# Side-chain swaps in an antibody Fv against a UPF0235 protein

The target is UPF0235 protein SAMN05192558_10534 from Actinomycetes: MVFRFGVRVKPGARKSKVGGRWTDALVVAVAAPAVEGKANEAVRRALAAAFGVRRQDIHIVTGDRGRDKVVEIDPPPDDAKSTLDRLLDER

The starting Fv, numbered sequentially along its heavy (H:) and light (L:) chains, is: VH: QVQLQESGPGLVKPSQTLSLTCSFSGFSLSNITNGVGWIRQPSGKGLEWLAHIEAEDKKFYNPSLKSRLTISKDTSKNQVSLKITSVTAADTAVYFCAHLRVWYQSFTYWGQGTLVTVSS VL: DIQMTQSTSSLSASVGDRVTITCRASQSIFYLLNWYQQKPGKAVKLLIYYTDSLKSGVPSRFSGSGSGTDYTLTISSLQQEDFATYFCQQSSRHSYTFGQGTKLEIK

A model of the two together, with the target as the first chain:
């Protein structure tokens, strides 16, 4: 059982932030440069902190090289849906 | 605007391979947010998911039918194809192709469907 | 494999009624639940995705709710154009299943 959602990445931000909506995707800003691999690890760390899960529970299942990603949390926390909805509504 | 249209043989004899093509416009399979899936509906019955294909050539099949199914895409032609081997009368159905919003795994736009009858 | 059960196969209601259609999963699907409308001769329409998110262009009288194994589609004030068959669909584990459908008949 997994919790799946869309992510739009903004690399090269001043500091990491999870929140906001791009279409129906969650915006994840990361301080890491747009260098392959480094941005992905920063995204996993930021999402793990935002959802209160371990980084190893966060999986980028599609879009390793792009700004648009499909992310899964396995196992999902009980509050995953409410957490996502709150984060999508932030600025 | 997103449009999808199924094309198929109409009539297929038992034991043959059924080949279906989905032609679409208004989106591209080069974008990871898009997929295309196949769903069928026997007359008077419910919907059954068969397979879908996403960007990066990720393919997913209904486990009960997996040995008989092959899905493929031609991104430059905006086409997705499905083959079903060794058909029987149980494969008689309306076959739909549909756009998959990969982020939430929902079929957002559907074709009108094409009837395939398996009969001697 | 996750079975989806729509316990009511047919439901009759009048224009203006509040209608609730239920869907039960054989195990928790964790909000990965979509609702579709099918009318004869028309393309199938997505109404609700992700339990409660309304697809763009779908009237606001449609809503979804649920958690765990139990999910509902609600039409707050039934209109003539709402007679159709309604299917739920789970999208957990990349193996999708539909409920059997609930046919809504307008009196």
């Amino acid at each position: 059982m997994v919790f799946r959602f869309g992510v739009r990445v903004k690399p090269g931000a001043r500091k990491s932030k999870v929140g906001g909506r791009w279409t129906d995707a969650l915006v994840v800003a990361v301080a890491a440069p747009a260098v392959e691999g480094k941005a992905n690890e920063a995204v996993r760390r930021a999402l793990a902190a935002a959802f209160g899960v371990r980084r190893q529970d966060i999986h980028i299942v599609t879009g390793d090289r792009g700004r648009d990603k499909v992310v899964e949390i396995d196992p999902p926390p009980d509050d995953a849906k409410s957490t996502l909805d709150r984060l999508l509504d932030e600025r | 605007q997103v449009q999808l249209q199924e094309s198929g043989p109409g009539l297929v004899k038992p034991s043959q391979t059924l080949s279906l093509t989905c032609s679409f416009s208004g989106f591209s399979l080069s974008n990871i947010t898009n997929g295309v899936g196949w769903i069928r509906q026997p007359s008077g019955k419910g919907l059954e998911w068969l397979a879908h294909i996403e960007a990066e050539d990720k393919k997913f099949y209904n486990p009960s039918l997996k040995s008989r199914l092959t899905i493929s895409k031609d991104t430059s032609k905006n086409q997705v194809s499905l083959k079903i081997t060794s058909v029987t009368a149980a494969d008689t159905a309306v076959y739909f192709c549909a756009h998959l919003r990969v982020w939430y795994q929902s079929f957002t736009y559907w074709g009108q469907g094409t009837l395939v009858t398996v009969s001697s | 494999d996750i079975q989806m059960t729509q316990s009511t196969s047919s439901l009759s209601a009048s224009v203006g009624d509040r209608v609730t259609i239920t869907c039960r999963a054989s195990q928790s699907i964790f909000y990965l639940l979509n609702w579709y409308q099918q009318k004869p001769g028309k393309a199938v329409k997505l109404l609700i995705y992700y339990t409660d998110s309304l697809k763009s262009g779908v009237p606001s009288r449609f809503s979804g709710s649920g958690s765990g194994t139990d999910y509902t589609l609600t039409i707050s004030s039934l209109q003539q154009e709402d007679f159709a068959t309604y299917f739920c669909q789970q999208s957990s584990r990349h193996s999708y299943t539909f409920g059997q459908g609930t046919k809504l008949e307008i009196k």

All structures and binding outcomes are computed predictions, and none has been tested by experiment.

## CDR-H1 and the target surface around T62 and D68

When H:I32P is applied to the starting design, the first parent, binding is predicted to weaken sharply. In the parent, H:I32 of CDR-H1 rests against target residues T62, D68 and K69 (target residues carry no prefix). The proline variant cannot be placed reliably, so its contacts are unknown, although proline's restricted backbone may suit this loop poorly.

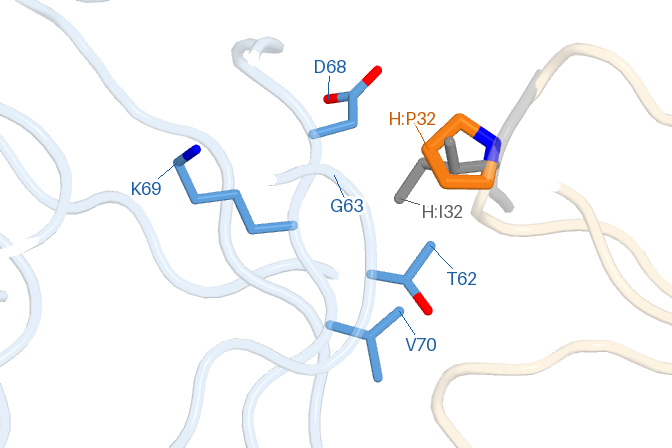
H:I32P is shown near target T62, D68 and K69, with the old side chain in gray, the new one in orange and target residues in blue. Each close-up shows one of several predicted models, with close polar atoms joined by dashes; the description keeps to bonds found in a majority of the models.

Relative to the parent, H:I32H is expected to bind worse. A polar ring replaces the branched hydrocarbon that lies against T62, D68 and K69. The modelled arrangement is too uncertain to show what histidine does there, and the swap is dropped.

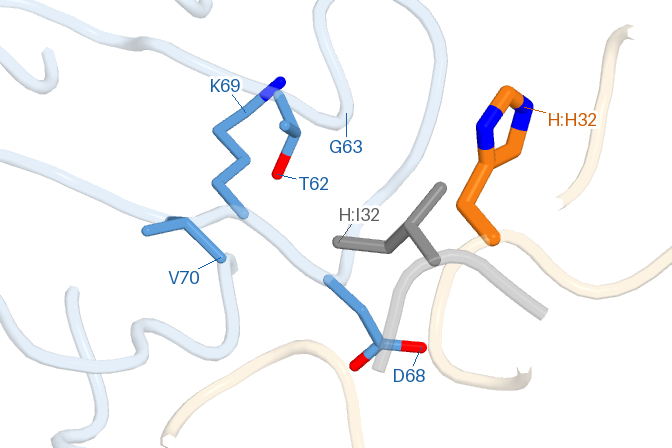
H:I32H is shown beside target T62, G63, D68, K69 and V70.

Should H:I32F be adopted, the target is predicted to be held far more weakly. Again no dependable geometry emerges. Phenylalanine is nonpolar like isoleucine but larger and flat, which suggests that hydrophobicity alone does not satisfy this position.

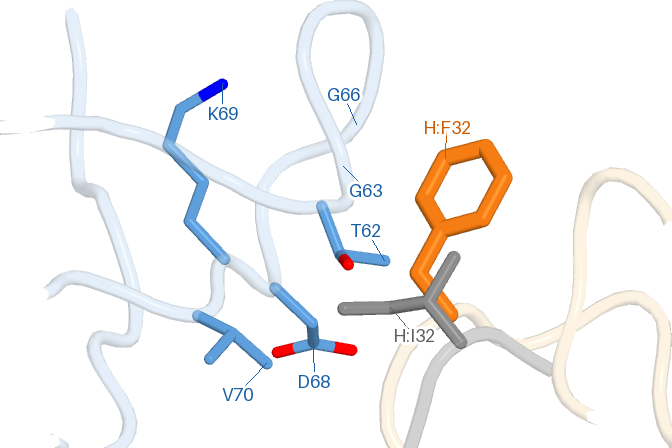
H:I32F appears with target T62, G63, G66, D68 and K69.

Following H:I32E, the Fv binds more weakly in the prediction. Glutamate touches G63 in place of isoleucine's partners. H:T33 picks up D68 and L:Y49 picks up D24, but H:Q105 no longer lies against R4, and L:H94 loses its hydrogen bonds to R4 and E72. An acid may be unwelcome so near D68, and the parent stands.

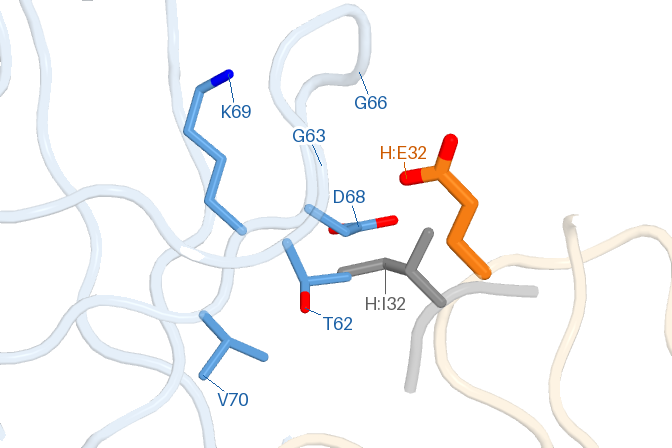
H:I32E is drawn among target T62, G63, G66, D68 and K69.

The H:T33N variant is computed to bind about as tightly as the parent. This CDR-H1 threonine has no consistent partner, and asparagine only grazes D24. Elsewhere, H:E56 gains contact with T62 and the G63 backbone, and H:V102 with V70. H:W103 loses its hydrogen bond to the K69 backbone, H:Q105 its bond to R4, and H:Y104 its contact with F5. These shifts may cancel, and the swap is not kept.

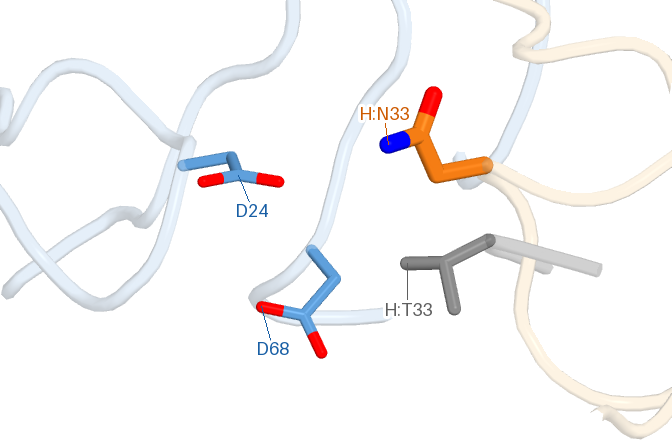
H:T33N is shown with target D24 and D68.

Compared with the parent, H:I32D is judged far worse in predicted binding. Its placement is unreliable, so no new contacts can be assigned. Aspartate is short and charged, and plausibly cannot replace the nonpolar surface that isoleucine offers to T62, D68 and K69.

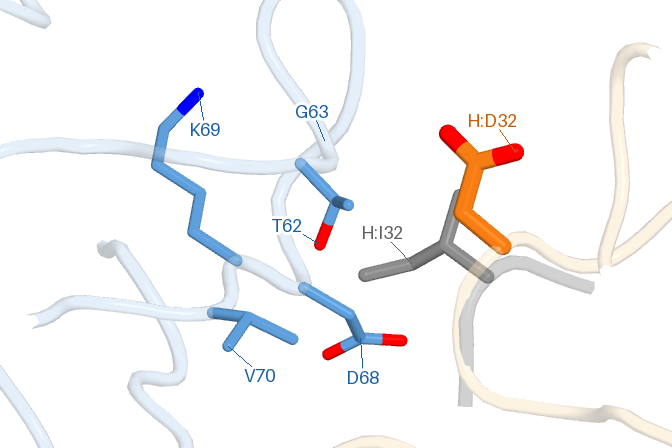
H:I32D appears beside target T62, G63, D68, K69 and V70.

## CDR-L2, the target helix and the region of R4 and D24

When L:Y50W is applied, predicted binding persists essentially unchanged. Either ring at this CDR-L2 position covers F3 and the helix residues K81 and L84, so the larger indole seems to add little. The heavy-chain contacts shift just as they do with H:T33N, suggesting that those shifts are specific to neither swap. Tyrosine stays.

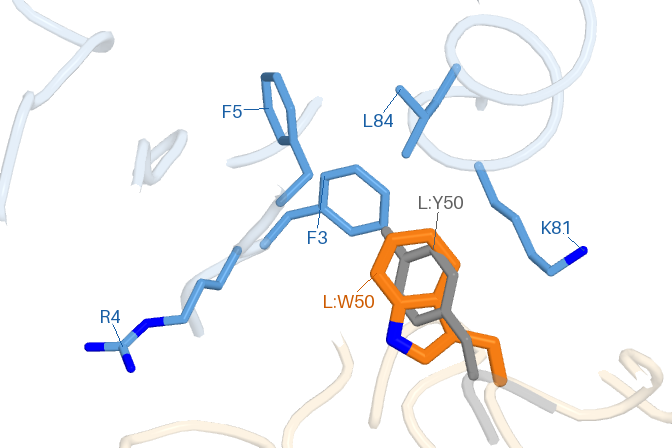
L:Y50W is shown against target F3, R4, F5, K81 and L84.

Relative to the parent, H:R101P + H:Q105L + L:Y49L + L:Y96W is expected to bind worse. In CDR-H3, proline removes the salt bridge from H:R101 to D24, while H:L105 still touches R4 but cannot hydrogen-bond to it as glutamine does. The framework swap at L:49 and the CDR-L3 swap at L:96 give up faint contacts with D24 and R4, respectively. Lost polar pairing is a plausible cause, but this step isolates no single swap, and none is kept.

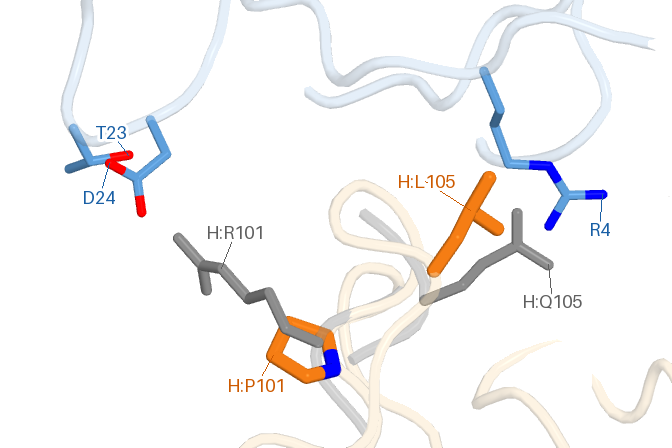
H:Q105L and H:R101P are drawn with target R4, T23 and D24.

## CDR-L1 and CDR-H3 along the target strands

Should L:L32Q be adopted, the target is predicted to be held more tightly. Leucine at this CDR-L1 position only brushes V2 and R4, whereas glutamine hydrogen-bonds to the V2 backbone. An amide probably suits this exposed main chain better than a hydrocarbon does. H:K58 also gains a hydrogen bond to T62, while L:Y50 loosens from L84 and L:R93 from M1. This variant becomes the parent.

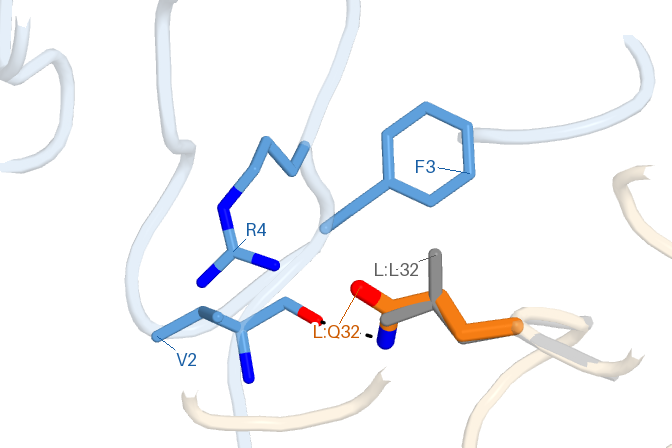
L:L32Q is shown alongside target V2, F3 and R4.

Following H:V102L, the Fv is modelled to bind far more strongly. Local contacts do not explain the size of the gain: valine at this CDR-H3 position skims R4 and V70, and leucine merely skims T62 and V70. The effect may be indirect, since H:W103 gains a main-chain hydrogen bond with G6, L:Q32 bonds to the R4 backbone, and the L:S92 backbone bonds to R4. The bond from H:K58 to T62 disappears, as do the contacts of H:I32 with K69 and L:Y50 with K81. The swap joins L:L32Q in the parent.

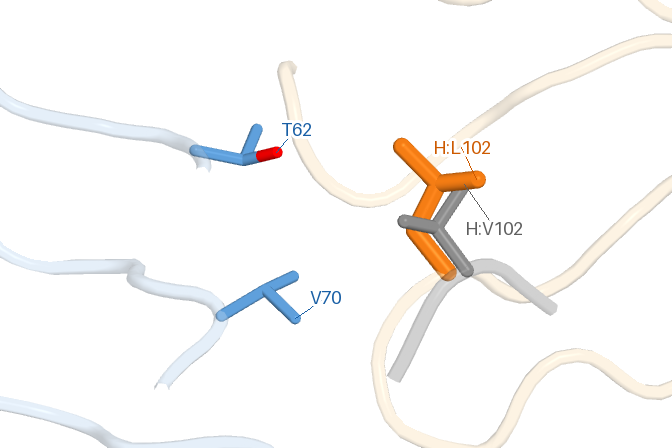
H:V102L appears with target T62 and V70.

The L:Y31H variant is computed to bind less tightly than this parent. Both CDR-L1 rings lie against K81, although the smaller, more polar histidine may cover it less well. Neighboring L:F30 loses F3 and D78, and H:R101 sits less closely against D24. Gained contacts of L:Q27 with M1 and L:Y50 with K81 apparently do not compensate, so tyrosine remains.

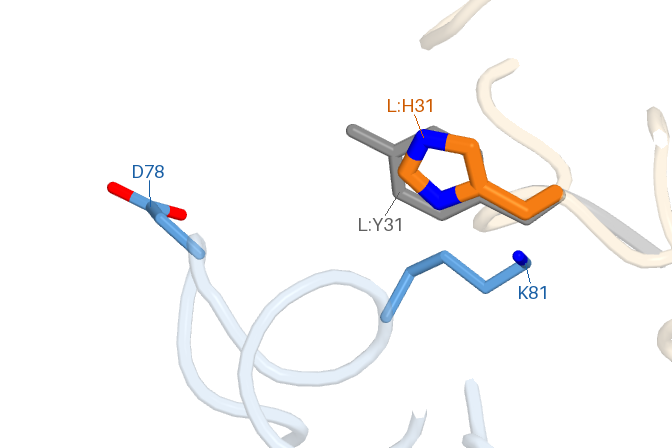
L:Y31H is shown near target D78 and K81.

## CDR-H2 and the loops flanking the strands

Set against the parent, H:K58M is judged far worse in predicted binding. This CDR-H2 lysine donates a hydrogen bond to the V61 backbone. Methionine has a similar reach but no amine, and finds no lasting partner. Although L:Y50 regains K81, the bonds from H:E56 to G63 and H:W103 to G6 are lost, so the lysine may help position a wider part of the heavy chain. It is retained.

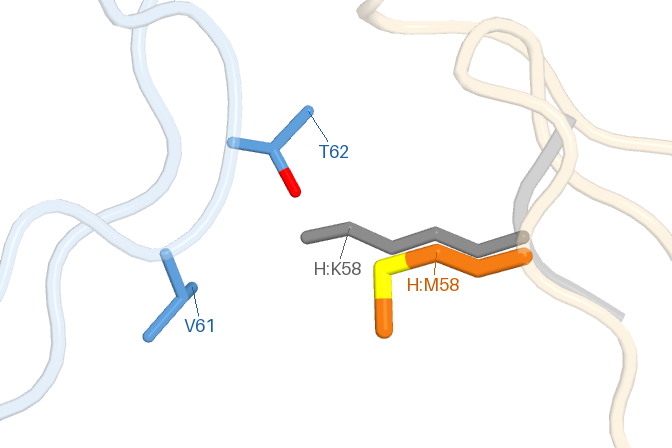
H:K58M is drawn beside target V61 and T62.

When H:L102Y + L:F30M + L:Y31W + L:Q32Y is applied, predicted binding weakens greatly. H:Y102 settles against V70, and L:W31 preserves the contact with K81. Where L:F30 spans M1, F3, P76, D78 and A80, methionine reaches only M1 and P76. L:Y32 lies against R4 and bonds to its backbone but lacks glutamine's bond to V2. H:W103 also loses its bonds to the G6 and K69 backbones. The cost cannot be divided among the swaps, and all are dropped.

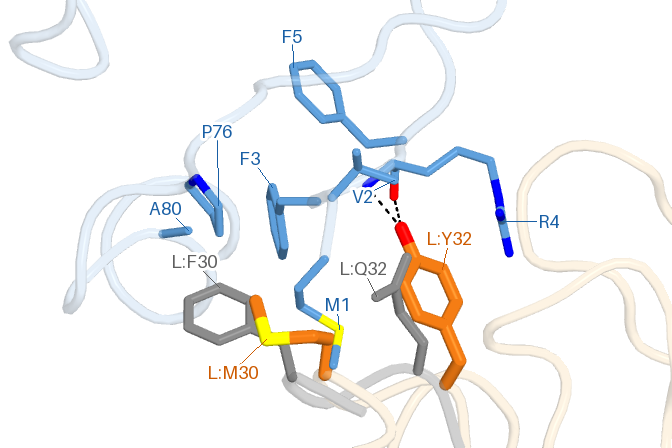
L:F30M and L:Q32Y are shown with target M1, V2, F3, R4, P76 and A80.

Relative to the parent, L:F30Y alone is expected to bind far worse. Tyrosine keeps most of phenylalanine's contacts and adds hydrogen bonds to the backbone of P77, D78 and A80, so the local picture does not explain the decline. Farther away, the main-chain bonds from H:W103 to G6 and L:S92 to R4 vanish. In this parent, engaging that target loop may shift the Fv away from the strand. The parent is unchanged.

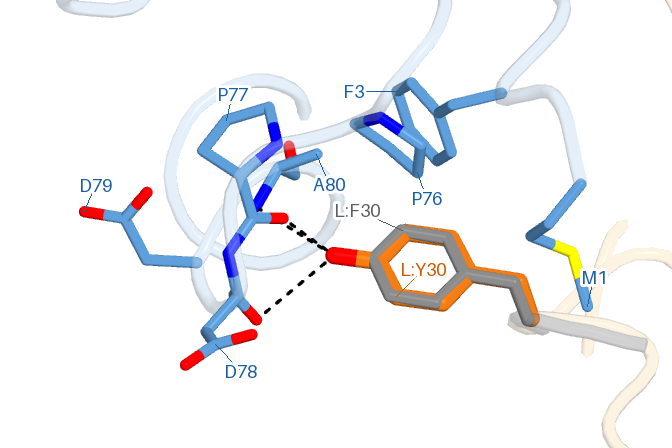
L:F30Y appears with target M1, F3 and the stretch from P76 to A80.

## The D68 patch and the helix edge

Should H:I32Y be adopted, the target is predicted to be held more weakly. Isoleucine, which in this parent fits against T62, G63 and D68, gives way to a ring that hydrogen-bonds to R65 instead. The bonds from H:E56 to G63 and H:W103 to G6 are again lost. Together with the earlier steps here, this suggests a preference for a compact, branched, nonpolar side chain, and isoleucine stays.

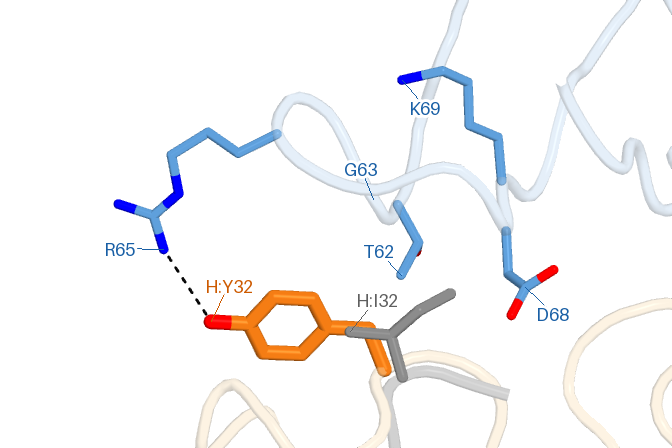
H:I32Y is shown among target T62, G63, R65, D68 and K69.

Following H:N31R + H:E56Y + L:Y31F + L:R93Y, the Fv is modelled to bind far more weakly. In CDR-H1, H:R31 turns a faint contact with D68 into a salt bridge but approaches the similarly charged R8. In CDR-H2, H:Y56 gives up glutamate's hold on T62 and the G63 backbone. L:F31 still meets K81, while L:Y93 in CDR-L3 loses a marginal contact with M1. H:Q105 gains a bond to R4, but those from H:W103 to G6 and L:Q32 to R4 disappear. Repulsion and lost backbone bonding could both contribute, and the set is discarded.

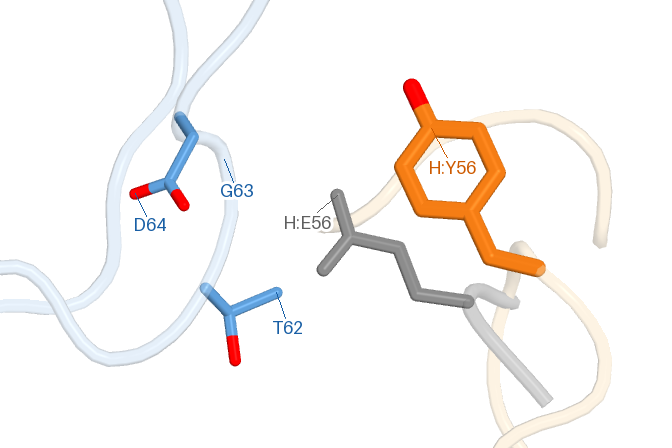
H:E56Y is drawn with target T62, G63 and D64.

The H:T33I + H:W103Y + L:F30Y + L:S53R variant is computed to bind more tightly than the parent. H:I33 lies against D68, as threonine does. In CDR-H3, H:Y103 keeps the main-chain bond with G6 and the fit against G6 and A25. It gives up tryptophan's contacts with D24 and K69 but hydrogen-bonds to D68, a natural partner for a hydroxyl. In CDR-L2, L:R53 replaces an unengaged serine and forms a salt bridge with D85, despite the nearby positive K81. L:Y49 bonds to D24 and L:Y50 regains K81, while H:R101 fits less closely against D24 and L:Y50 against R4.

Here L:Y30 touches M1, F3 and P76 without the loop hydrogen bonds it makes as a lone swap. It may be tolerated in this setting or simply outweighed, and no swap can be credited individually. All four are carried forward.

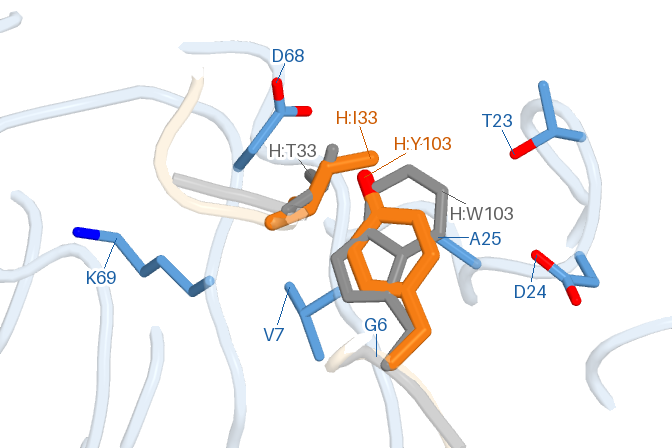
H:W103Y and H:T33I are shown with target G6, D24, A25, D68 and K69.

## The interface as a whole

The best design carries H:T33I + H:V102L + H:W103Y + L:F30Y + L:L32Q + L:S53R. Its interface is modelled with confidence, and it is predicted to bind far better than the start. Its sequence is: VH: QVQLQESGPGLVKPSQTLSLTCSFSGFSLSNIINGVGWIRQPSGKGLEWLAHIEAEDKKFYNPSLKSRLTISKDTSKNQVSLKITSVTAADTAVYFCAHLRLYYQSFTYWGQGTLVTVSS VL: DIQMTQSTSSLSASVGDRVTITCRASQSIYYQLNWYQQKPGKAVKLLIYYTDRLKSGVPSRFSGSGSGTDYTLTISSLQQEDFATYFCQQSSRHSYTFGQGTKLEIK

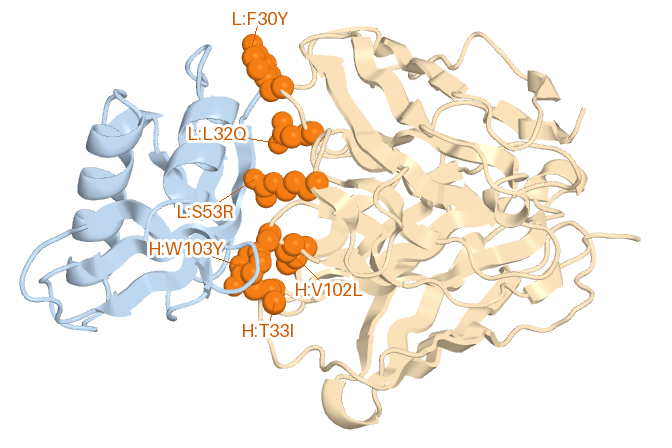
The whole final complex is shown with the target in pale blue, the binder in pale orange and the side chains that differ from the start as orange spheres.

The predictions favor a binder that hydrogen-bonds to the target's backbone, especially from V2 to G6. Glutamine at L:32 reaches V2 and R4, and an aromatic residue at H:103 pairs its main chain with G6, apparently helped by leucine at H:102. Lysine at H:58 and glutamate at H:56 supply further backbone bonds at V61 and G63. Around these bonds, the favored design places isoleucine at H:32 against T62 and D68, and aromatic rings at L:30, L:31, L:50 and H:104 over M1, F3, F5, P76 and the helix. Arginines at H:101 and L:53 meet the acidic D24 and D85.

The predictions disfavor proline, acids or aromatic rings at H:32, methionine at H:58 and histidine at L:31. Combinations that remove the D24 salt bridge or the G63 bond also fare poorly, as does tyrosine at L:30 without its accompanying swaps. Added contacts at the rim appear to be a poor trade for the main-chain bond with G6, since every variant that loses it is predicted to bind more weakly.